Q: The target is large ribosomal subunit protein eL30: MAPKTNKSADSINARLALVMKSGKYNIGYNSTLNSLRSGKSKLVIISSNCPPLKKSELEYYAMLSQTQVHHFSGTNRELGNACGKYFSICTLGITDAGDSDIIPSH

The starting antibody Fv, numbered sequentially along each chain, is: VH: QVQLVQSGAEVKKPGASVKVSCKASGYTFTNYIMNWMRQAPGQGLEWMGWIRTNPDIATYADKFQGRVTFTLDTSISTAYMELSRLRSDDTAVYYCARYPLPLDDRGFYWGQGTLVTVSS VL: DVVMTQSPLSLPVTLGQPASISCRSSQSLEDEDGDNILHWYLQKPGQSPQLLIYLASNRFSGVPDRFSGSGSGTDFTLKISRVEAEDVGVYYCMQLMEDPHTFGQGTKLEIK

Backbone model:
Amino acid sequence: MAPKTNKSADSINARLALVMKSGKYNIGYNSTLNSLRSGKSKLVIISSNCPPLKKSELEYYAMLSQTQVHHFSGTNRELGNACGKYFSICTLGITDAGDSDIIPSH
Amino acid sequence: QVQLVQSGAEVKKPGASVKVSCKASGYTFTNYIMNWMRQAPGQGLEWMGWIRTNPDIATYADKFQGRVTFTLDTSISTAYMELSRLRSDDTAVYYCARYPLPLDDRGFYWGQGTLVTVSS
Amino acid sequence: DVVMTQSPLSLPVTLGQPASISCRSSQSLEDEDGDNILHWYLQKPGQSPQLLIYLASNRFSGVPDRFSGSGSGTDFTLKISRVEAEDVGVYYCMQLMEDPHTFGQGTKLEIK
Repeated sequence: MAPKTNKSADSINARLALVMKSGKYNIGYNSTLNSLRSGKSKLVIISSNCPPLKKSELEYYAMLSQTQVHHFSGTNRELGNACGKYFSICTLGITDAGDSDIIPSH
Repeated sequence: QVQLVQSGAEVKKPGASVKVSCKASGYTFTNYIMNWMRQAPGQGLEWMGWIRTNPDIATYADKFQGRVTFTLDTSISTAYMELSRLRSDDTAVYYCARYPLPLDDRGFYWGQGTLVTVSS
Repeated sequence: DVVMTQSPLSLPVTLGQPASISCRSSQSLEDEDGDNILHWYLQKPGQSPQLLIYLASNRFSGVPDRFSGSGSGTDFTLKISRVEAEDVGVYYCMQLMEDPHTFGQGTKLEIK
């Protein structure tokens, strides 16, 4: 079925690109953590090489606020690239997905 | 060896469109974002926007929104920039560029430039 | 938009003498991890820009060690300890922290 080729366009990278174009987000550990504490984050993305103590703390506060965590399979450089940034990103907090379906509806 | 080779110089009338090509070689085309810049004669550099090569998503600087379109042909590792409704102040050298990715990436490469002259 | 302001815009220098170029941004270019997303380029006459310094202070591969970058936040400096004839051209700072990507006006370095 030719219509199913949109699976590659629905990849996490494609969904992140749309968030960066039309959504709202916090880049980095500190701003993402503050967003989690204030209840504004809808999804947290953590790179595969995020330092373990930072990762554990993010997971803890995401659990407390019932915020979904996505463990990105790539490194912080790959996550930076997926977000269209020219710097590494170990943590991304998404507060508004914009046109992206990265945060499932209801 | 990374190379970005652009199409040749063009002369256009006001109101026309121009399409500049940028053929990439020496790297995995779909791993990098392609940027487009221009430089009017004797002036500084101006960023026009970028296109992500996978997925194919473009972002345009506000100044060019509605007049510029970035496209790709990934089968031949080529990016395209089309600028419509040309004005005399669009006369410039147009560059494609692949910027360095985050830390440790040494991928700074610009095309040779394409002179577009818009004369009335 | 982030405004990048370079000074001087014209820089005549005697061969073998030092040169210094300043770049100021209208907002901080420092991310939460302490990296400054500011790059320095040289455009030699008739050529495309070439990278000299990335992330404010790191020399790109093959760039002579007479080039150095420093600064953070909003104030950045490119220094050439001893100017050579091949250093002639226009120097730009560029920020990649925010869209649109923006450049300083350029500093034309000339041998006097």

A: All structures and binding effects here are computed predictions, not measurements.

Q: What do heavy A58Q and P102W with light E32S do?

A: Heavy Ala58's backbone hydrogen-bonds to target Lys21, heavy Pro102 rests against target Arg77, Tyr86 and Phe87, and light Glu32 grazes target Gly28 to Asn30. The mutant scores far below the start, which remains the incumbent. No reliable pose emerges, though tryptophan may be too bulky for proline's place.

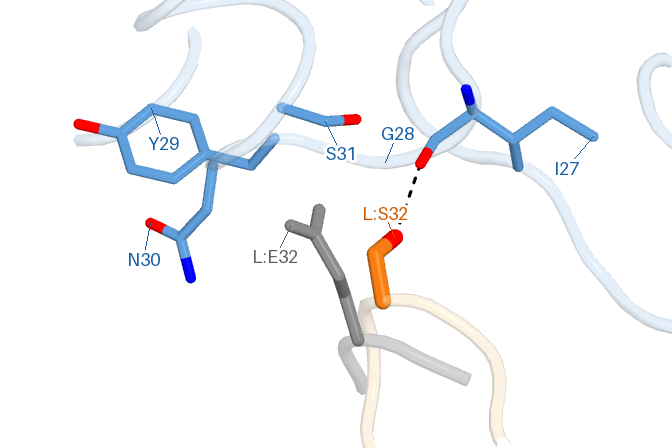
Light E32S near target Gly28, Tyr29 and Asn30, with the old side chain gray, the new one orange and target residues blue. Dashes in these pictures mark polar contacts in a single prediction; the text follows the consensus of the predictions, so the two can differ.

Q: And heavy L101E with light M97I and H101N?

A: Heavy Leu101 contacts target Asn81, while light Met97 and His101 meet target Phe87 and Tyr86, respectively. Predicted binding is greatly reduced. The pose is uncertain, but packing around both aromatic rings could suffer.

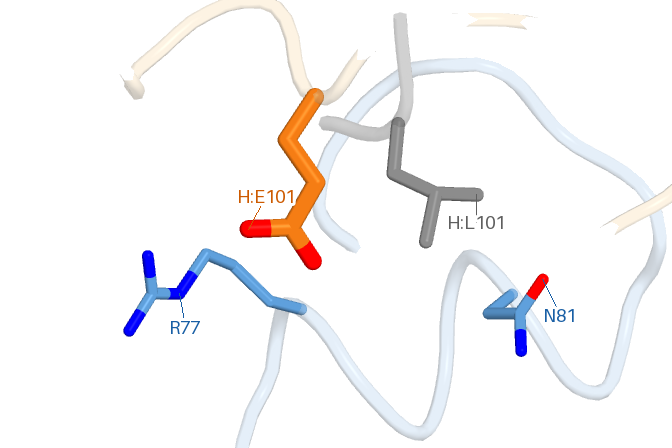
Heavy L101E, overlaid on the earlier pose, beside target Arg77 and Asn81.

Q: What about heavy N31S, R52K and P100H?

A: Heavy Arg52 touches target Ala17 and hydrogen-bonds to the target backbone at Asn81 and Ala82. Heavy Pro100 brushes target Tyr86, and heavy Asn31 has no lasting contact. This is a large predicted loss, with no dependable structure to show which substitution matters.

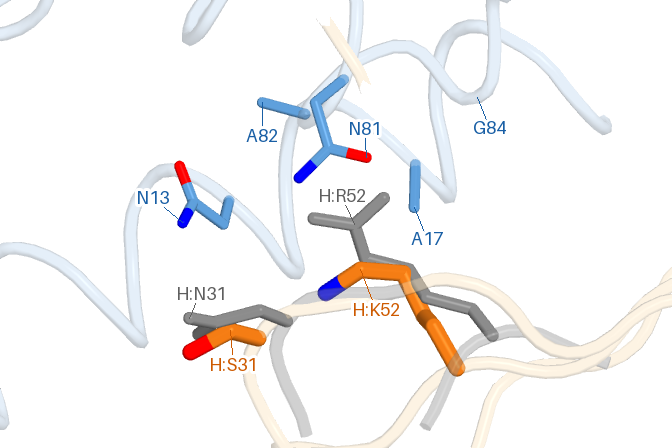
Heavy R52K and N31S with target Ala17, Asn81 and Ala82.

Q: How do heavy R52S, Y99A and L101W fare?

A: Besides Arg52's contacts, these involve heavy Tyr99 against target Tyr86 and heavy Leu101 against target Asn81. The mutant scores far below the incumbent. Its placement is unresolved, but alanine may be too small to cover target Tyr86.

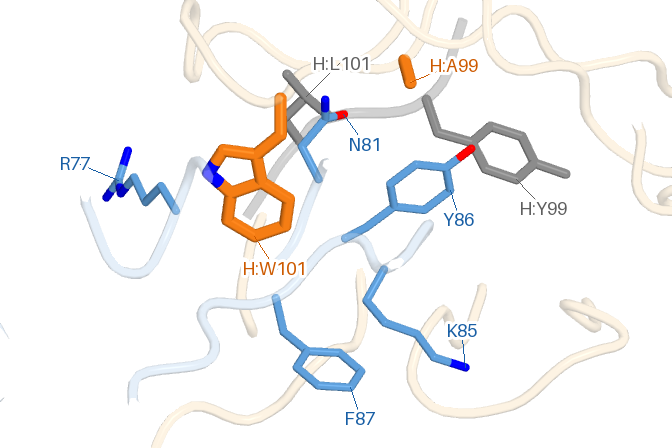
Heavy L101W and Y99A near target Asn81, Tyr86 and Phe87.

Q: And heavy I33L with light E32T and L96T?

A: Heavy Ile33 lies against target Gly84, light Leu96 against target Tyr86, and light Glu32 skims the target's Gly28 region. Predicted binding is reduced. No pose is trustworthy, though threonine plausibly offers Tyr86 less nonpolar surface than leucine.

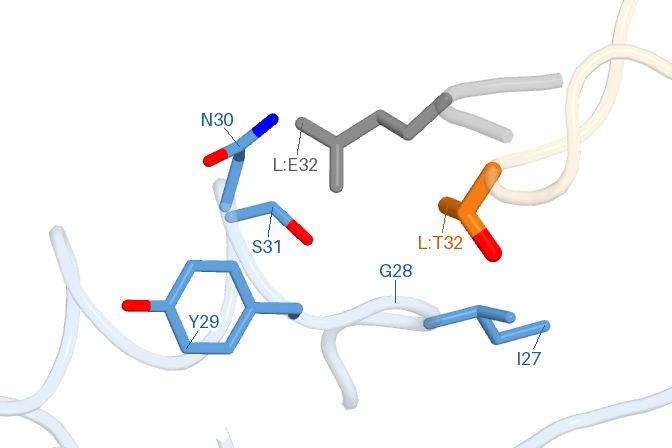
Light E32T, overlaid on the earlier pose, near target Gly28 to Asn30.

Q: What happens with heavy I33P, P55V and P100D?

A: Heavy Ile33 meets target Gly84, heavy Pro55 covers target Ala14 and Ala17, and heavy Pro100 grazes target Tyr86. Predicted binding is essentially unchanged, so the incumbent stays. Heavy Val55 keeps only Ala14, while the new proline and aspartate just brush Tyr86. Heavy Pro102 loses its Tyr86 packing, but light Glu32 gains a hydrogen bond to target Asn30, perhaps compensating.

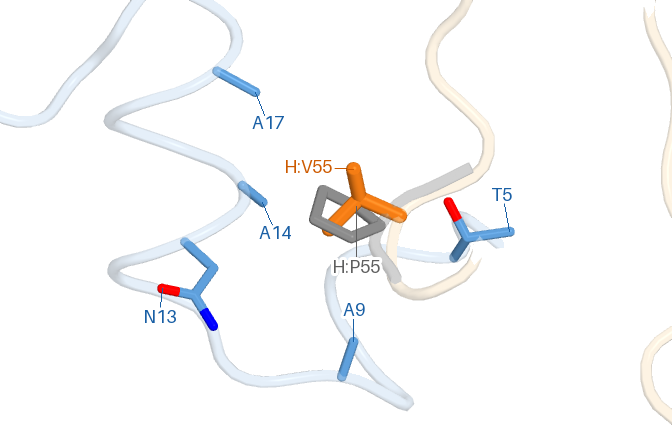
Heavy P55V beside target Ala14 and Ala17.

Q: And heavy R52I and P102T with light L96F?

A: Heavy Arg52 bonds to the target backbone, and heavy Pro102 and light Leu96 both contact target Tyr86. A large predicted loss follows, without a credible pose. Isoleucine cannot make arginine's side-chain hydrogen bonds, but disturbed packing around Tyr86 is also a possible cause.

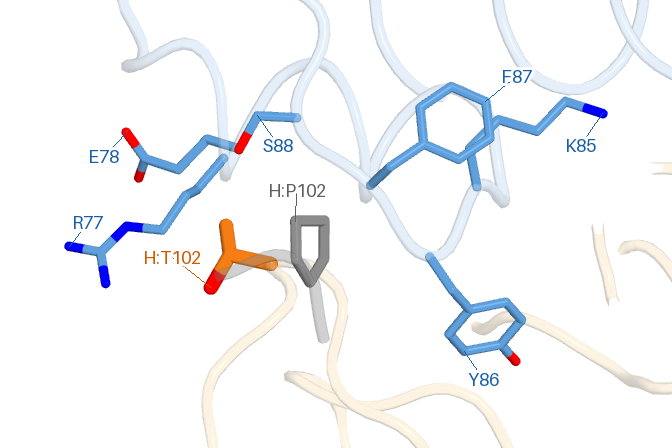
Heavy P102T, overlaid on the earlier pose, near target Arg77, Tyr86 and Phe87.

Q: What of heavy P102M and D104Y with light E32Y?

A: Heavy Pro102 sits among target Arg77, Tyr86 and Phe87. Heavy Asp104 only grazes Arg77, as light Glu32 does the target's Gly28 region. The mutant scores below the incumbent. Its contacts cannot be assigned, leaving the cause open.

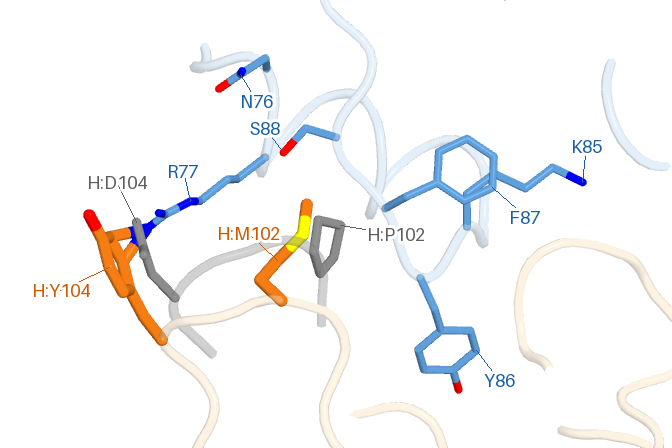
Heavy P102M and D104Y near target Arg77, Tyr86 and Phe87.

Q: And heavy Y99R and P102T with light L96F?

A: All three original residues press against target Tyr86. Predicted binding is sharply reduced. The geometry is uncertain, but added charge and polarity may suit this ring's surroundings poorly.

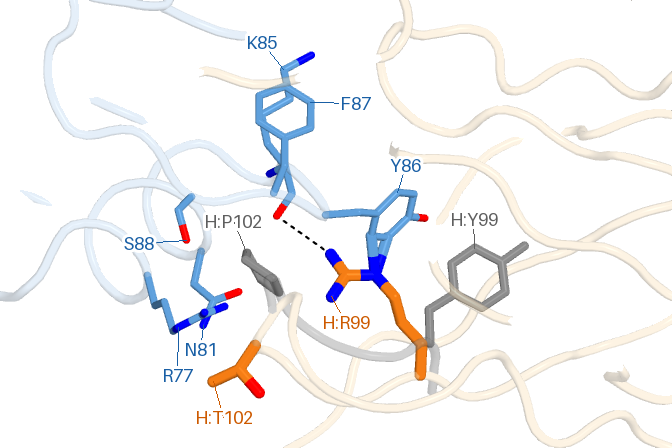
Heavy P102T and Y99R around target Tyr86 and Phe87.

Q: What does heavy F108D do alone?

A: Heavy Phe108, in CDR-H3, makes no persistent target contact. The result is a predicted gain, and this mutant becomes the incumbent. The aspartate makes no steady contact either, but heavy Leu103 now lies against target Asn81, suggesting an indirect effect on loop shape.

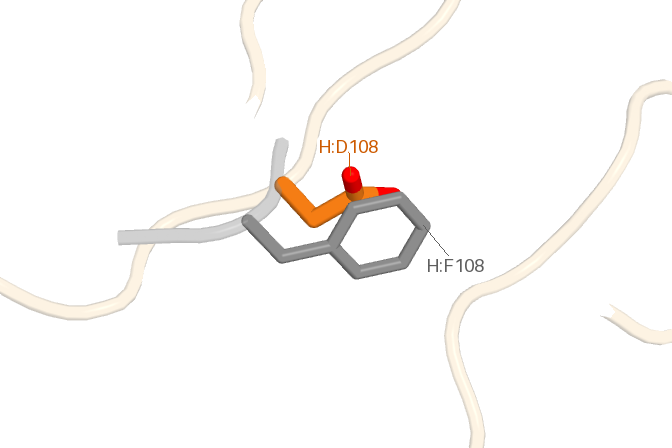
Heavy F108D, with no target residue close enough to draw.

Q: And heavy L103E with light M97D and D99Y?

A: Heavy Leu103 touches target Glu78 and Asn81, light Met97 touches target Phe87, and light Asp99 has no regular partner. This mutant scores far below the incumbent and lacks a settled pose. Glutamate might repel Glu78, and aspartate is probably a poor neighbor for Phe87.

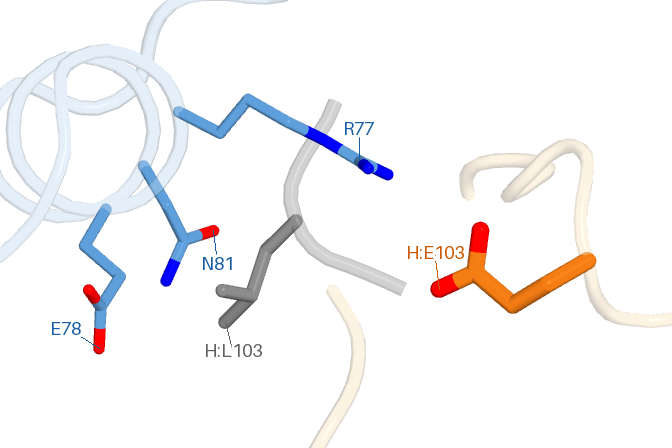
Heavy L103E, overlaid on the earlier pose, beside target Arg77, Glu78 and Asn81.

Q: What about heavy I33K alone?

A: Heavy Ile33 rests on target Gly84. The mutant scores about level with the incumbent and is not kept. Lysine hydrogen-bonds to Gly84's backbone and lies against target Tyr86, but heavy Arg52 loses its bond to target Asn81, possibly an even trade.

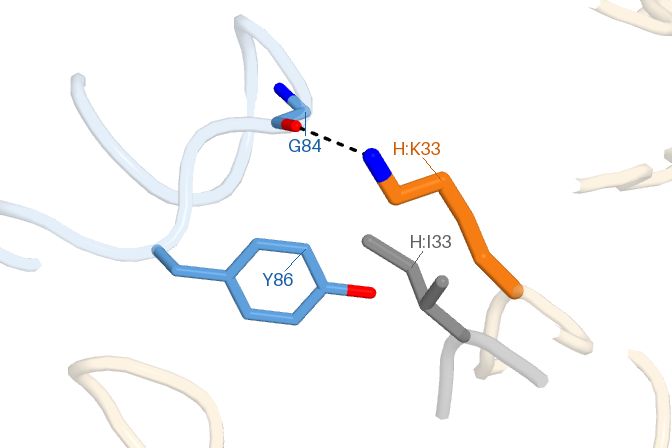
Heavy I33K beside target Gly84 and Tyr86.

Q: And heavy R52I, N54K and P102T?

A: Heavy Arg52 bonds to target Asn81's backbone, while heavy Asn54 has no stable contact. Heavy Pro102 touches target Tyr86 and Phe87, and its backbone bonds to target Arg77. The predicted loss is large, and no reliable pose explains it. R52I and P102T again occur together, so their effects cannot be separated.

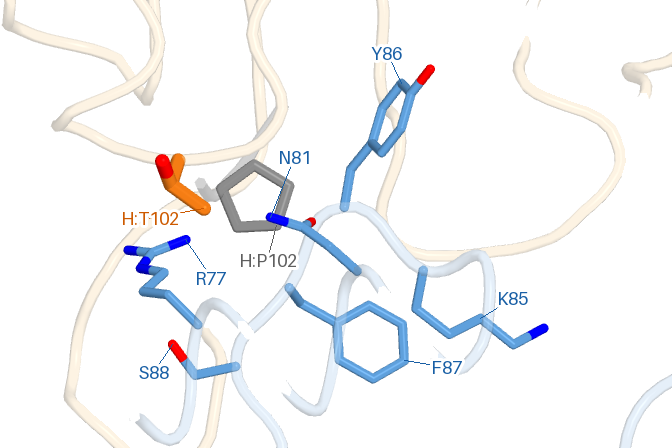
Heavy P102T near target Arg77, Tyr86 and Phe87.

Q: How about heavy I33V, L101Y and L103F?

A: In the incumbent, heavy Ile33 meets target Gly84, heavy Leu101 meets target Tyr86, and heavy Leu103 meets target Glu78 and Asn81. Predicted binding is about unchanged, and the incumbent stands. The valine grazes Tyr86, the tyrosine spans Asn81 and Tyr86, and the phenylalanine shifts to Arg77. Both CDR-H3 positions seem to have room for rings.

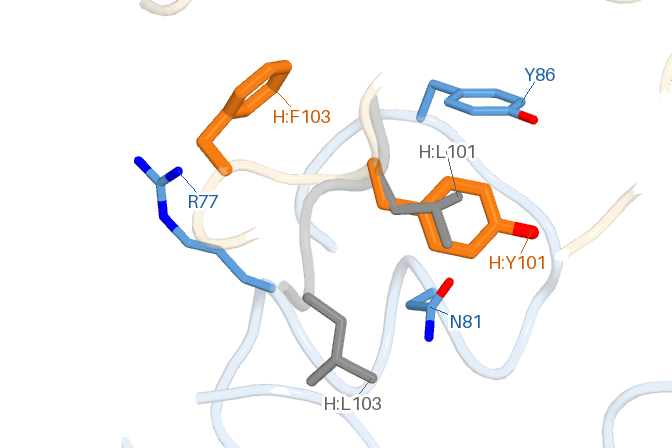
Heavy L103F and L101Y near target Arg77, Asn81 and Tyr86, with the old binder overlaid on the new pose.

Q: And heavy I33K, Y99L and P102L?

A: Heavy Ile33 contacts target Gly84, heavy Tyr99 contacts target Tyr86, and heavy Pro102 engages target Arg77, Tyr86 and Phe87. Predicted binding is improved, and all three carry forward. Heavy Lys33 again bonds to Gly84's backbone and joins heavy Leu99 against Tyr86, while heavy Leu102 fits against target Arg77, Phe87 and Ser88. Light Asp35 gains a salt bridge to Arg77 and heavy Pro55 reaches target Leu18, though heavy Arg52 loses its bond to target Asn81. Since I33K alone is neutral, the leucines probably contribute, perhaps through a better nonpolar fit, but neither is tested separately.

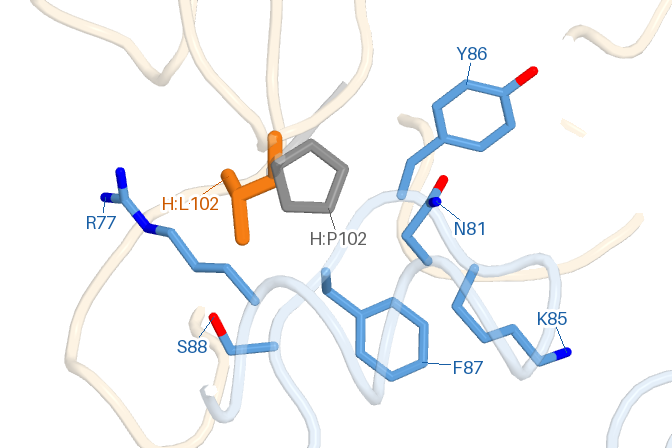
Heavy P102L among target Arg77, Tyr86, Phe87 and Ser88.

Q: What does light M97W do?

A: Light Met97 lies against target Phe87. The mutant scores below the incumbent. Tryptophan keeps that contact, so the contacts do not explain the loss, although flexible methionine may fit the ring more easily.

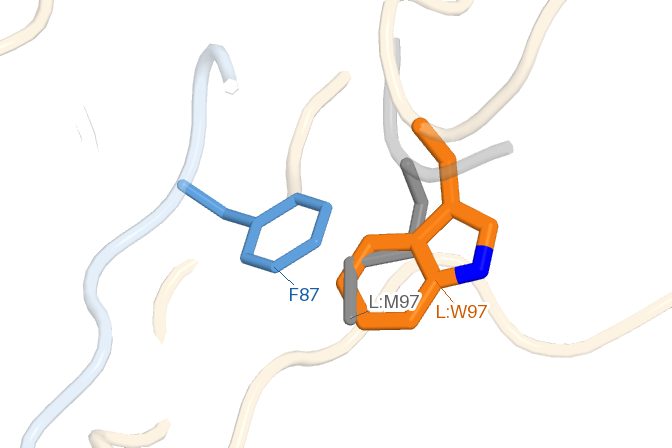
Light M97W beside target Phe87.

Q: And light F60A, E98Y and D99E?

A: Light Phe60 in CDR-L2 and Glu98 and Asp99 in CDR-L3 all lack consistent target contacts. The mutant scores above the incumbent and replaces it. The new residues lack such contacts too, leaving the predicted gain unexplained.

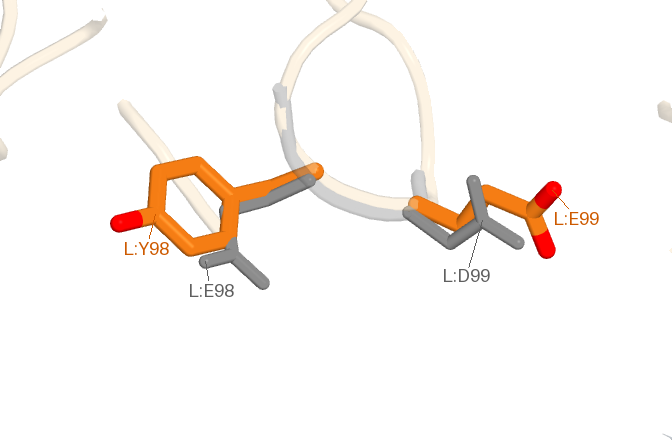
Light D99E and E98Y, with no target residue near enough to show.

Q: What about heavy P55T?

A: Heavy Pro55 covers Ala14, Ala17 and Leu18 on a target helix. The substitution brings a predicted loss. Threonine merely grazes Ala17, while heavy Arg52 gains contact with Ala17 and bonds to the target backbone at Ala82 and Cys83. Those additions apparently cannot replace proline's nonpolar packing.

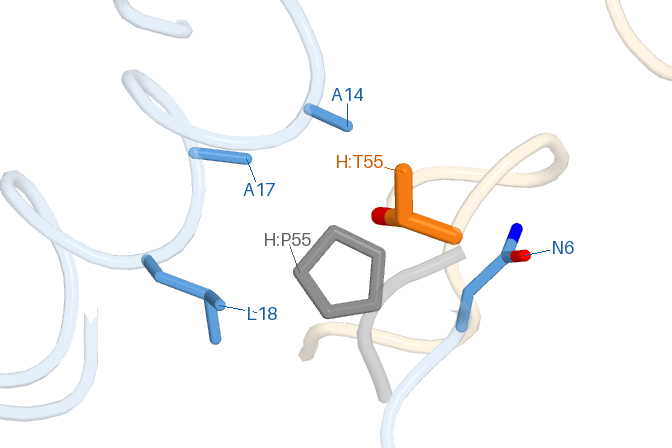
Heavy P55T beside target Ala14, Ala17 and Leu18.

Q: Which design is best overall?

A: The one carrying heavy I33K, Y99L, P102L and F108D with light F60A, E98Y and D99E. It scores far above the start, with a confidently modelled interface.

Its sequence is: VH: QVQLVQSGAEVKKPGASVKVSCKASGYTFTNYKMNWMRQAPGQGLEWMGWIRTNPDIATYADKFQGRVTFTLDTSISTAYMELSRLRSDDTAVYYCARLPLLLDDRGDYWGQGTLVTVSS VL: DVVMTQSPLSLPVTLGQPASISCRSSQSLEDEDGDNILHWYLQKPGQSPQLLIYLASNRASGVPDRFSGSGSGTDFTLKISRVEAEDVGVYYCMQLMYEPHTFGQGTKLEIK

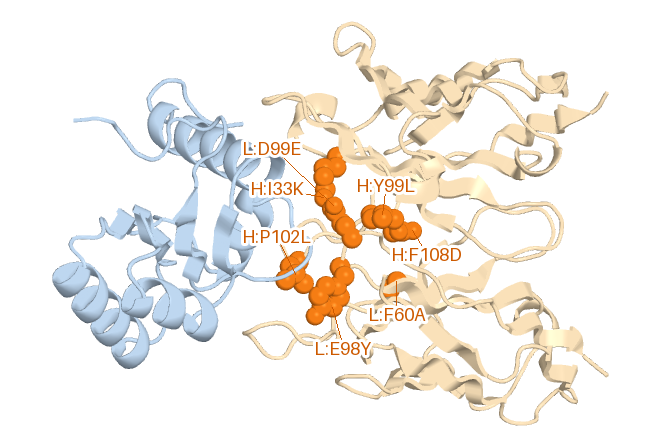
The final complex, with the target pale blue, the binder pale orange and side chains that differ from the start as orange spheres.

Q: What does this target want from a binder?

A: The predictions favor nonpolar cover for target Tyr86 and Phe87, supplied by heavy Leu99, Leu101 and Leu102 and light Ile37, Leu96 and Met97. Heavy Pro55 and Ile57 cover the target helix around Ala17, and heavy Leu103 lies along target Arg77, Glu78 and Asn81.

Polar partners complete the modelled interface. Heavy Lys33 bonds to target Gly84's backbone, and heavy Asn35 to target Tyr86. Light Asp31 bonds to target Ser88, light Glu32 to the target backbone at Tyr29 and Cys90, and light Asp33 to target Asn76, while light Asp35 pairs with target Arg77. Aspartate is also favored at heavy 108, despite making no steady contact.

The clearest things to avoid are threonine at heavy 55 and tryptophan at light 97, each a predicted loss alone. The predictions also disfavor replacing the packing residues of CDR-H3 and CDR-L3 with charged or small polar ones, though that evidence comes only from combined substitutions.